Target, a DNA-packaging protein from Lactobacillaceae (possibly a single domain): MTDLLNEEQFATLKNYCKIDQSFDDDVLKQLVDSGSMEIARAIDTDLTPAELIKDSRFFVALMKYVEEDYYYRGTGSEVMRFPLQNTTVVNVINQLRTELGSDEQ

Starting antibody Fv: VH: EVQLVQSGAEVKKPGESLNISCKASGYTFTDHDIAWVRQLPGKGLEWMGIIYFFDNDIRYSPSFQGQVTISADKSISTAYLQWRSLKASDSAVYYCARKKPPRWDLDLWGRGTLVTVSS VL: QSVLTQPPSVSGAPGQRVTISCAGSSSNDIKFRYVYWYQQLPGTAPKLLIYGNDKRASGVPDRFSGSKSGTSASLAITGLQAEDEADYYCQSLDVSLDLIMVFGTGTKVTVL

Modelled complex:
Amino acid sequence: MTDLLNEEQFATLKNYCKIDQSFDDDVLKQLVDSGSMEIARAIDTDLTPAELIKDSRFFVALMKYVEEDYYYRGTGSEVMRFPLQNTTVVNVINQLRTELGSDEQ
Amino acid sequence: EVQLVQSGAEVKKPGESLNISCKASGYTFTDHDIAWVRQLPGKGLEWMGIIYFFDNDIRYSPSFQGQVTISADKSISTAYLQWRSLKASDSAVYYCARKKPPRWDLDLWGRGTLVTVSS
Amino acid sequence: QSVLTQPPSVSGAPGQRVTISCAGSSSNDIKFRYVYWYQQLPGTAPKLLIYGNDKRASGVPDRFSGSKSGTSASLAITGLQAEDEADYYCQSLDVSLDLIMVFGTGTKVTVL
Repeated sequence: MTDLLNEEQFATLKNYCKIDQSFDDDVLKQLVDSGSMEIARAIDTDLTPAELIKDSRFFVALMKYVEEDYYYRGTGSEVMRFPLQNTTVVNVINQLRTELGSDEQ
Repeated sequence: EVQLVQSGAEVKKPGESLNISCKASGYTFTDHDIAWVRQLPGKGLEWMGIIYFFDNDIRYSPSFQGQVTISADKSISTAYLQWRSLKASDSAVYYCARKKPPRWDLDLWGRGTLVTVSS
Repeated sequence: QSVLTQPPSVSGAPGQRVTISCAGSSSNDIKFRYVYWYQQLPGTAPKLLIYGNDKRASGVPDRFSGSKSGTSASLAITGLQAEDEADYYCQSLDVSLDLIMVFGTGTKVTVL
């Protein structure tokens, strides 16, 4: 199975999350996989993360989702409720939904 | 005004190299991706591959992997399709076409470059 | 590799309706994938007609319509005109490790 993020993108994710160790790399990869599927399904149930990851806005939304999931997992926080919990992620979802349905300009 | 301008027709011999180009104008080149499509004489359309500008990734159809090289020069808004050694079976029209994330349609096409490879 | 199957040709008189089918294979099931349609006039590059199964590209007349039902997609042309004589291709993605674009075999529309 090919990882969704390449080495450069994964390094960017770790920088975004302010992680400078490799101990949690397997956990981060799992969070990338689950988070990317959650966001993709909210955009369009017929799209996969692989179809969306070439859009820089999707990658930013994914990094934010993973950061929140990573840092709040151990605090007893509720699982992030995707449509209503993070305005940055929600705004990207809405923008991409609009562009998937809009006419050519 | 918004267009992809492809290099002119080529007449080549088997074994020769070739580099054909696709220059974008009227839009921001790196906001879109560039795909290449082959059309053999009297045949349908075949996707050859794509360059993604967000992450500089290049992907090929399995049928074309190792047969051609896709590249781009962002400073001059130009994509390239290259052969190291042409075959007679490479005689075709080659199109470049634009794809904008998140969609997967090809909304803007070049006029095509006719490549004729004969002995 | 994988290919979307289209009828080789369809024909109709001016003013009539014609439809072009597009079907996937076991390796390229379009049930859960968007389908796109292109028109290629003789001697010209393809032009996008339909995206997202049923949405017309800018400038495309409303006599062109797309639809998808189950594992088959369809392009309909109503009020057929002489200038509609062209080759038509569907396109979708084969969702594999390589995420390849796949075109249909193409359909020649003839106006009688």

The site ran across the target's helices and loops, from D44 to F59 and from L96 to the C-terminus. Heavy-chain (HC) CDR-H2 surrounded target K54, CDR-H3 reached toward target E51 and L100, and the light chain (LC) lay mainly against target D44 to E51. Numbering is sequential along each chain, and antibody residues always carry HC or LC. All structures and binding changes here were predicted by a computational model, not observed.

## Mutant 1: HC K100R, LC Y34K

HC K100 in CDR-H3 grazed target E99, while LC Y34 in CDR-L1 hydrogen-bonded to target D44 and lay against D44 and L47. Predicted affinity rose, and this became the current lead. HC R100 made no steady contact, but LC K34 formed salt bridges with target D44 and D46 and still touched L47. A cation probably suited this acidic loop, although neither edit was tested alone.

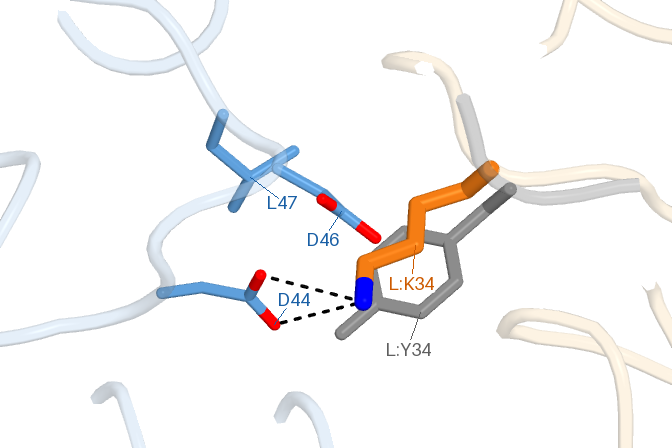
LC Y34K beside target D44, D46 and L47, with the old side chain gray, the new one orange and target residues blue. The close-ups each come from a single predicted structure, whose polar contacts are dashed; some don't hold up in repeat predictions, and the text doesn't count them.

## Mutant 2: LC Y51D, LC R56K

Framework residue LC Y51 brushed target L100, and LC R56 in CDR-L2 had no lasting contact. The mutant ranked worse and was dropped. Neither replacement engaged the target. An aspartate may have been unwelcome near the target's acidic tail.

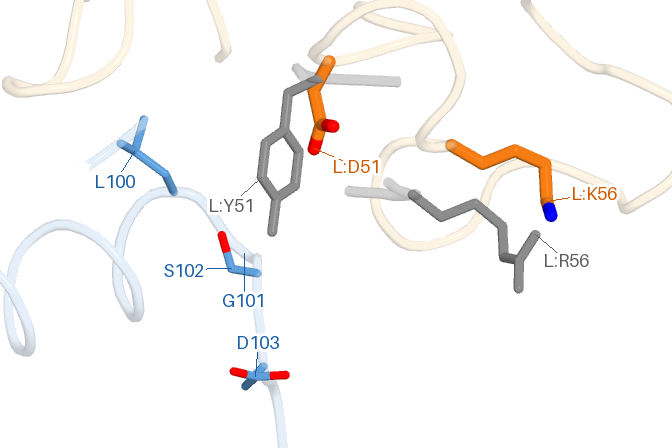
LC Y51D and LC R56K near target L100 to D103.

## Mutant 3: HC R100H, HC P102H

HC R100 had no steady partner, whereas HC P102 nestled against target L96, E99 and L100. Predicted affinity fell sharply, and the lead stood. The complex could not be modelled reliably, but a polar ring plausibly fitted the leucine patch less well than compact proline.

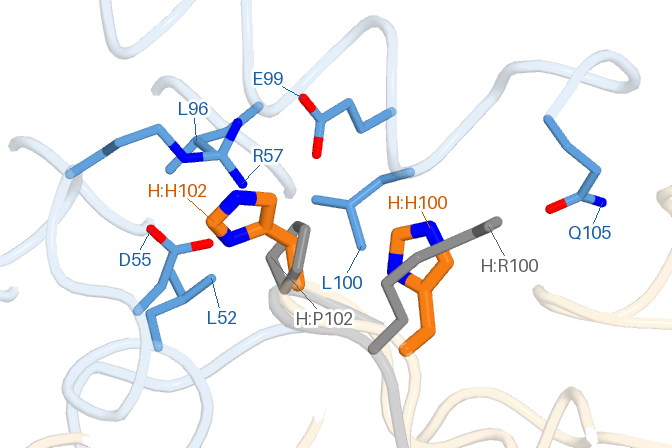
HC P102H and HC R100H overlaid on the lead's pose, near target R57, L96, E99 and L100.

## Mutant 4: LC K31L, LC Y51F

LC K31 in CDR-L1 held no target residue, and LC Y51 only skimmed target L100. The modelled interface improved, so both edits joined the lead. LC L31 stayed out of contact, while LC F51 packed against target G101, S102 and D103. That tail also gained a salt bridge from HC R100 and hydrogen bonds from HC R103 and LC S58. Removing the hydroxyl may have let it settle closer.

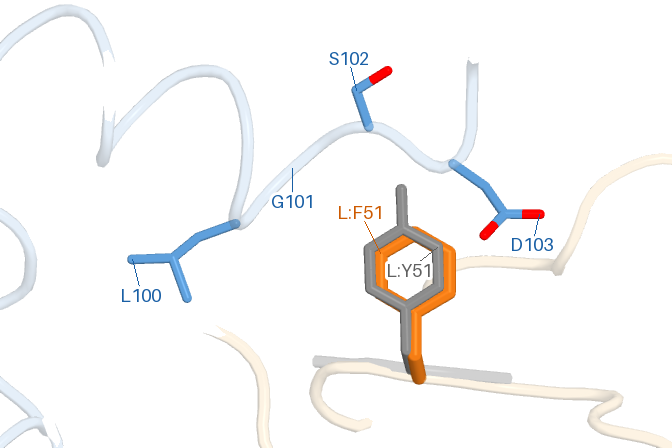
LC Y51F beside target L100 to D103.

## Mutant 5: HC D57E, LC F51Y

HC D57 in CDR-H2 formed a salt bridge with target K54, and LC F51 lay along the tail. Predicted affinity was essentially unchanged, and the lead was retained. HC E57 preserved the bridge, but restoring tyrosine undid the new tail contacts. Those contacts may therefore have mattered less than they appeared to, unless the glutamate compensated.

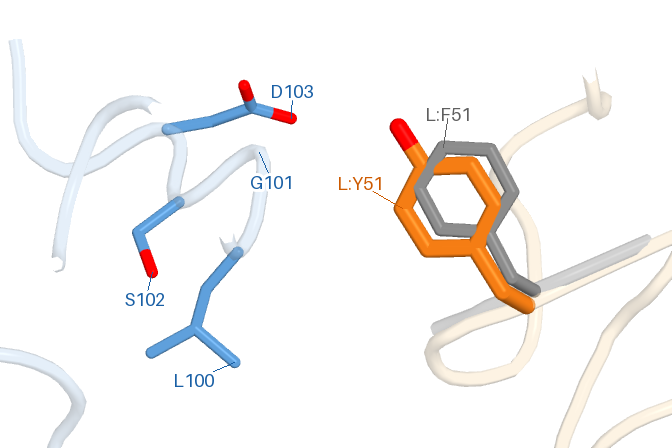
LC F51Y beside target L100 to D103.

## Mutant 6: HC Y52K, HC F54Y

In CDR-H2, HC Y52 rested on target K54, and HC F54 covered target K54, S56 and F59. The mutant was far inferior by the score and was discarded. No dependable pose emerged. Repulsion between the new lysine and target K54 was a likely cause, though the added hydroxyl could have contributed.

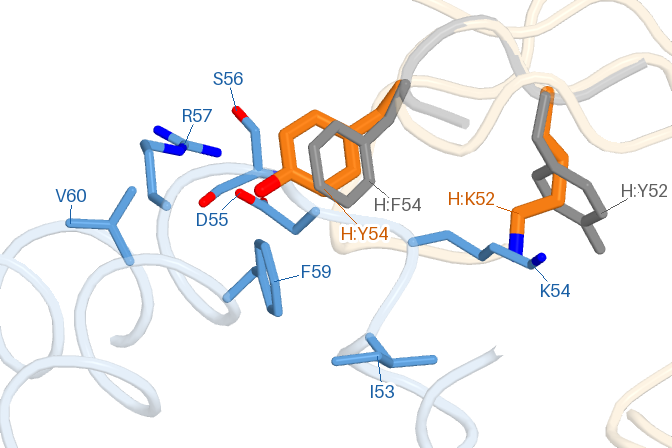
HC F54Y and HC Y52K overlaid on the lead's pose, near target K54, S56 and F59.

## Mutant 7: HC K99H, LC F32E

Neither HC K99 in CDR-H3 nor LC F32 in CDR-L1 touched the target consistently. This pair ranked better and became the current lead. The new residues also stayed out of contact. HC P101 gained packing on target K54, HC R100 left target D103 for the like-charged R57, and LC K34 lost target L47. These shifts did not explain the gain, which may have come indirectly through loop shape.

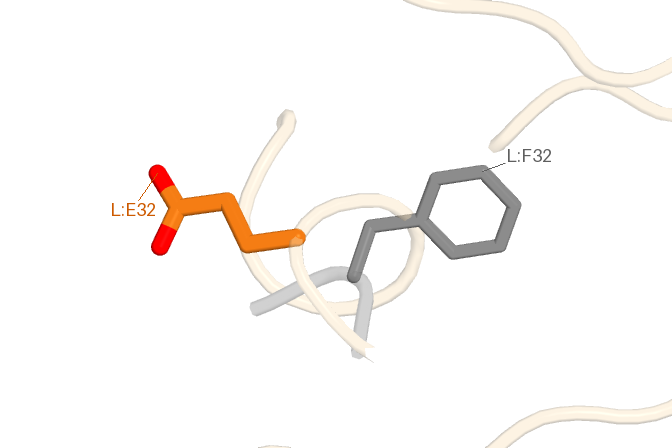
LC F32E, with no target residue close enough to draw.

## Mutant 8: HC D57E, HC W104K

HC D57 paired with target K54, while HC W104 in CDR-H3 lay on target E51 and hydrogen-bonded to its backbone. The modelled interface deteriorated greatly, leaving the lead in place. HC E57 kept its bridge, and HC K104 touched E51 without the hydrogen bond. Since HC D57E had seemed tolerable earlier, losing the indole was the likelier cause.

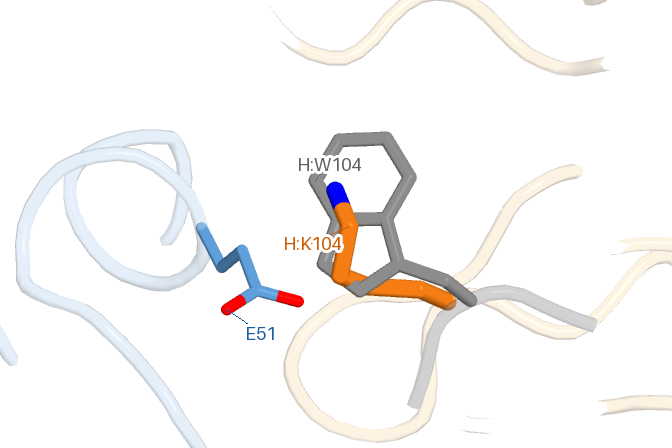
HC W104K beside target E51.

## Mutant 9: HC Y52E, LC R56H

HC Y52 packed against target K54, and LC R56 had no regular partner. Predicted affinity fell, and neither edit was kept. HC E52 added a salt bridge to K54, LC H56 grazed target D103, and LC R33 lost a hydrogen bond to the target D46 backbone. With two binder aspartates already serving K54, a ring may have been worth more than a third acid.

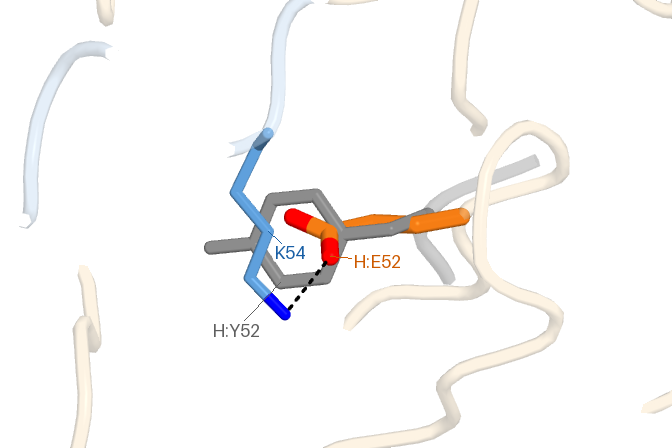
HC Y52E beside target K54.

## Mutant 10: HC P102G, LC L99M

HC P102 sat on the target's leucine patch, and LC L99 in CDR-L3 contacted target A50 and E51. The mutant ranked far worse and was set aside. LC M99 kept both partners, but HC G102 traded the patch for a backbone hydrogen bond with target E51. HC P101 also lost its backbone bond to target R57. Glycine probably removed both packing and loop rigidity.

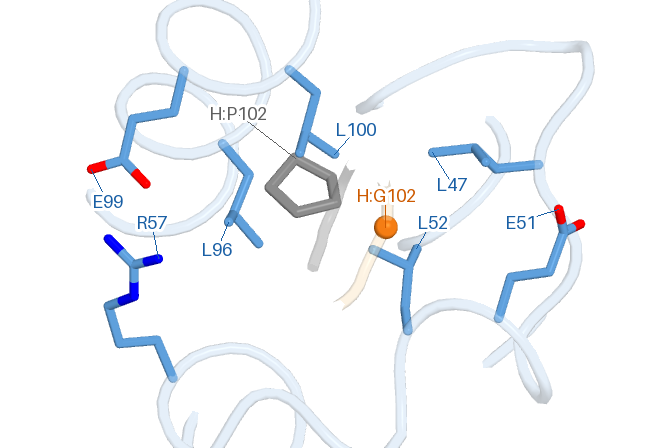
HC P102G near target E51, R57, L96, E99 and L100.

## Mutant 11: HC Y52K, LC L93F

HC Y52 leaned on target K54, and LC L93 in CDR-L3 on target E51. Predicted affinity fell steeply, so the lead remained. The placement of the antibody was uncertain, as in the other mutant carrying HC Y52K. This strengthened the case for charge repulsion and left LC L93F hard to judge.

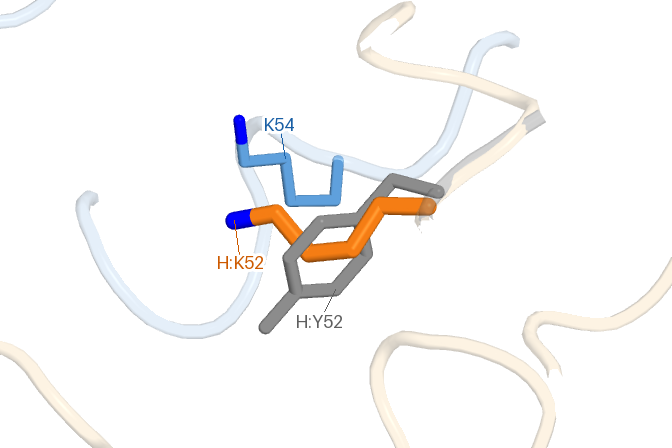
HC Y52K overlaid on the lead's pose, beside target K54.

## Mutant 12: HC R100A, HC P101H

HC R100 lay against target R57 despite their like charges. HC P101 packed on target K54 and D55 and made a backbone hydrogen bond to R57. The result was much inferior by the score and was not adopted. HC A100 lost contact, and HC H101 kept the packing but not the bond. Any relief from repulsion was apparently outweighed, perhaps by a changed loop shape.

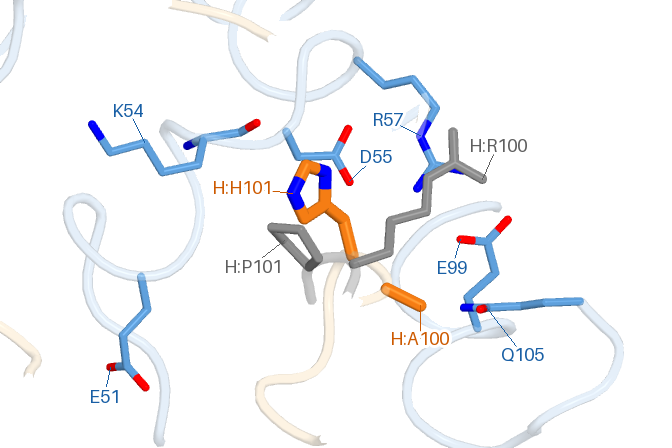
HC P101H and HC R100A near target K54, D55 and R57.

## Mutant 13: HC F54R, LC L99T

HC F54 spanned target K54, D55, S56 and F59, while LC L99 met target A50 and E51. The modelled interface deteriorated severely, and the lead held. HC R54 bridged to target D55 but approached the positive R57, and LC T99 barely reached A50. One salt bridge seemingly could not replace two nonpolar contact surfaces.

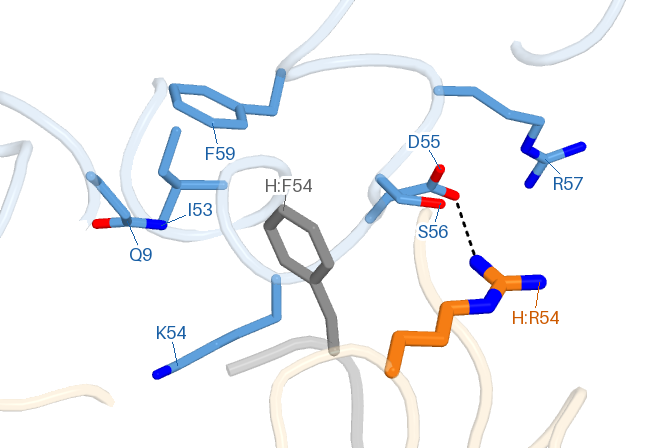
HC F54R near target K54, D55, S56, R57 and F59.

## Mutant 14: HC P102T, LC F51L

HC P102 contacted target L96, E99 and L100, and LC F51 contacted target S102 and D103. This combination ranked far below the lead and was dropped. HC T102 touched only target D55 and L96, and LC L51 just brushed S102. Both lost packing, and the proline's loss was again a suspect.

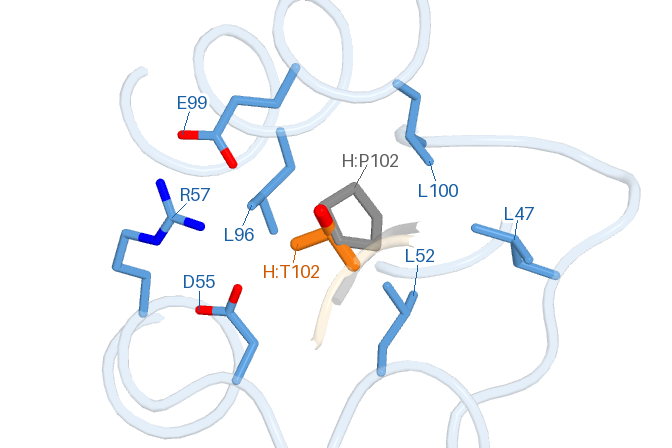
HC P102T near target D55, L96, E99 and L100.

## Mutant 15: HC F54W, LC F51Y

HC F54 covered target K54 to S56 and F59, while LC F51 rested on the tail. Predicted affinity fell, and the lead was unchanged. HC W54 kept those partners and added target Q9, but HC D55 stopped packing on target K54, and LC Y51 made only glancing contacts. As LC F51Y had seemed tolerable before, the bulkier indole may have unsettled CDR-H2.

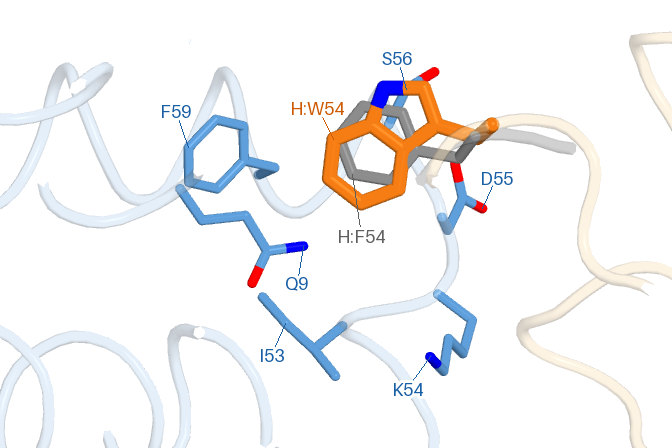
HC F54W near target Q9, K54, D55, S56 and F59.

## Mutant 16: HC P101Y, HC R103E

HC P101 engaged target K54, D55 and R57, while HC R103 packed on target L100 and formed a salt bridge with E104. The mutant was inferior by the score and was not kept. HC Y101 retained packing but lost the R57 bond, and HC E103 exchanged its contacts for a hydrogen bond to the target G101 backbone. Reversing a charge beside the acidic tail was probably costly.

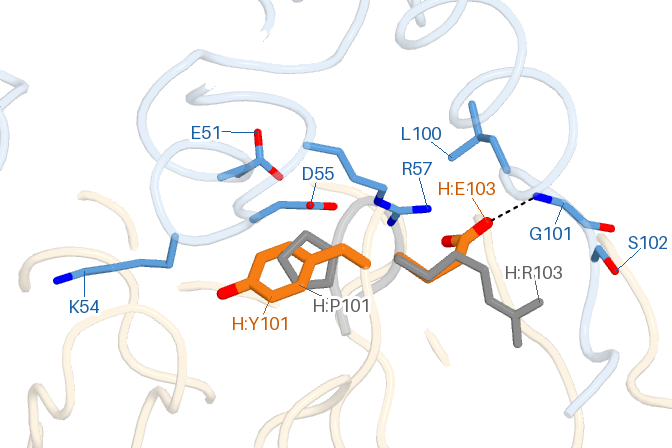
HC P101Y and HC R103E near target K54, D55, R57, L100 and G101.

## The final lead

Mutant 7 was the best overall, ranking far above the start with a confidently predicted interface. It carried HC K99H and K100R, with LC K31L, F32E, Y34K and Y51F.

Final sequence: VH: EVQLVQSGAEVKKPGESLNISCKASGYTFTDHDIAWVRQLPGKGLEWMGIIYFFDNDIRYSPSFQGQVTISADKSISTAYLQWRSLKASDSAVYYCARHRPPRWDLDLWGRGTLVTVSS VL: QSVLTQPPSVSGAPGQRVTISCAGSSSNDILERKVYWYQQLPGTAPKLLIFGNDKRASGVPDRFSGSKSGTSASLAITGLQAEDEADYYCQSLDVSLDLIMVFGTGTKVTVL

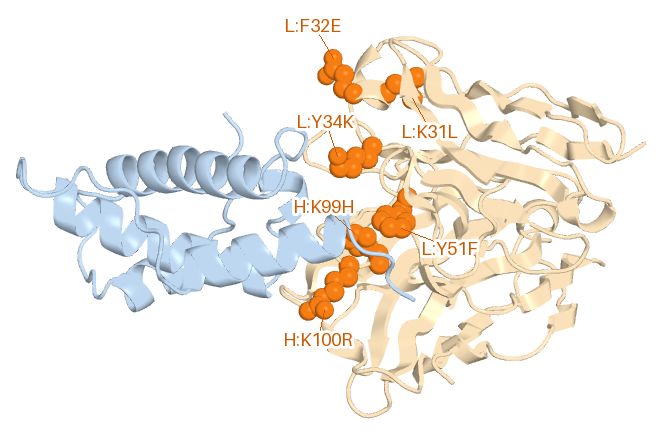
The final complex, with the target pale blue, the binder pale orange and side chains that differ from the start as orange spheres.

## What the target wanted

Because edits came in pairs, single-position preferences remained inferences. Around target K54 and F59, the predictions favored aromatic HC Y52 and F54, backed by acids at HC 55 and 57. In CDR-H3, they favored proline at HC 101 and 102, the latter on target L96 and L100, and HC W104 on target E51, with LC L93 and L99 alongside. The target's acidic stretches were best met by cations, LC K34 at D44 and D46 and HC R103 at E104, with an aromatic ring at LC 51 along the tail.

The predictions disfavored lysine at HC 52, acids facing the tail, replacing either proline, and trading an interface ring for a charged side chain, even when that added a salt bridge.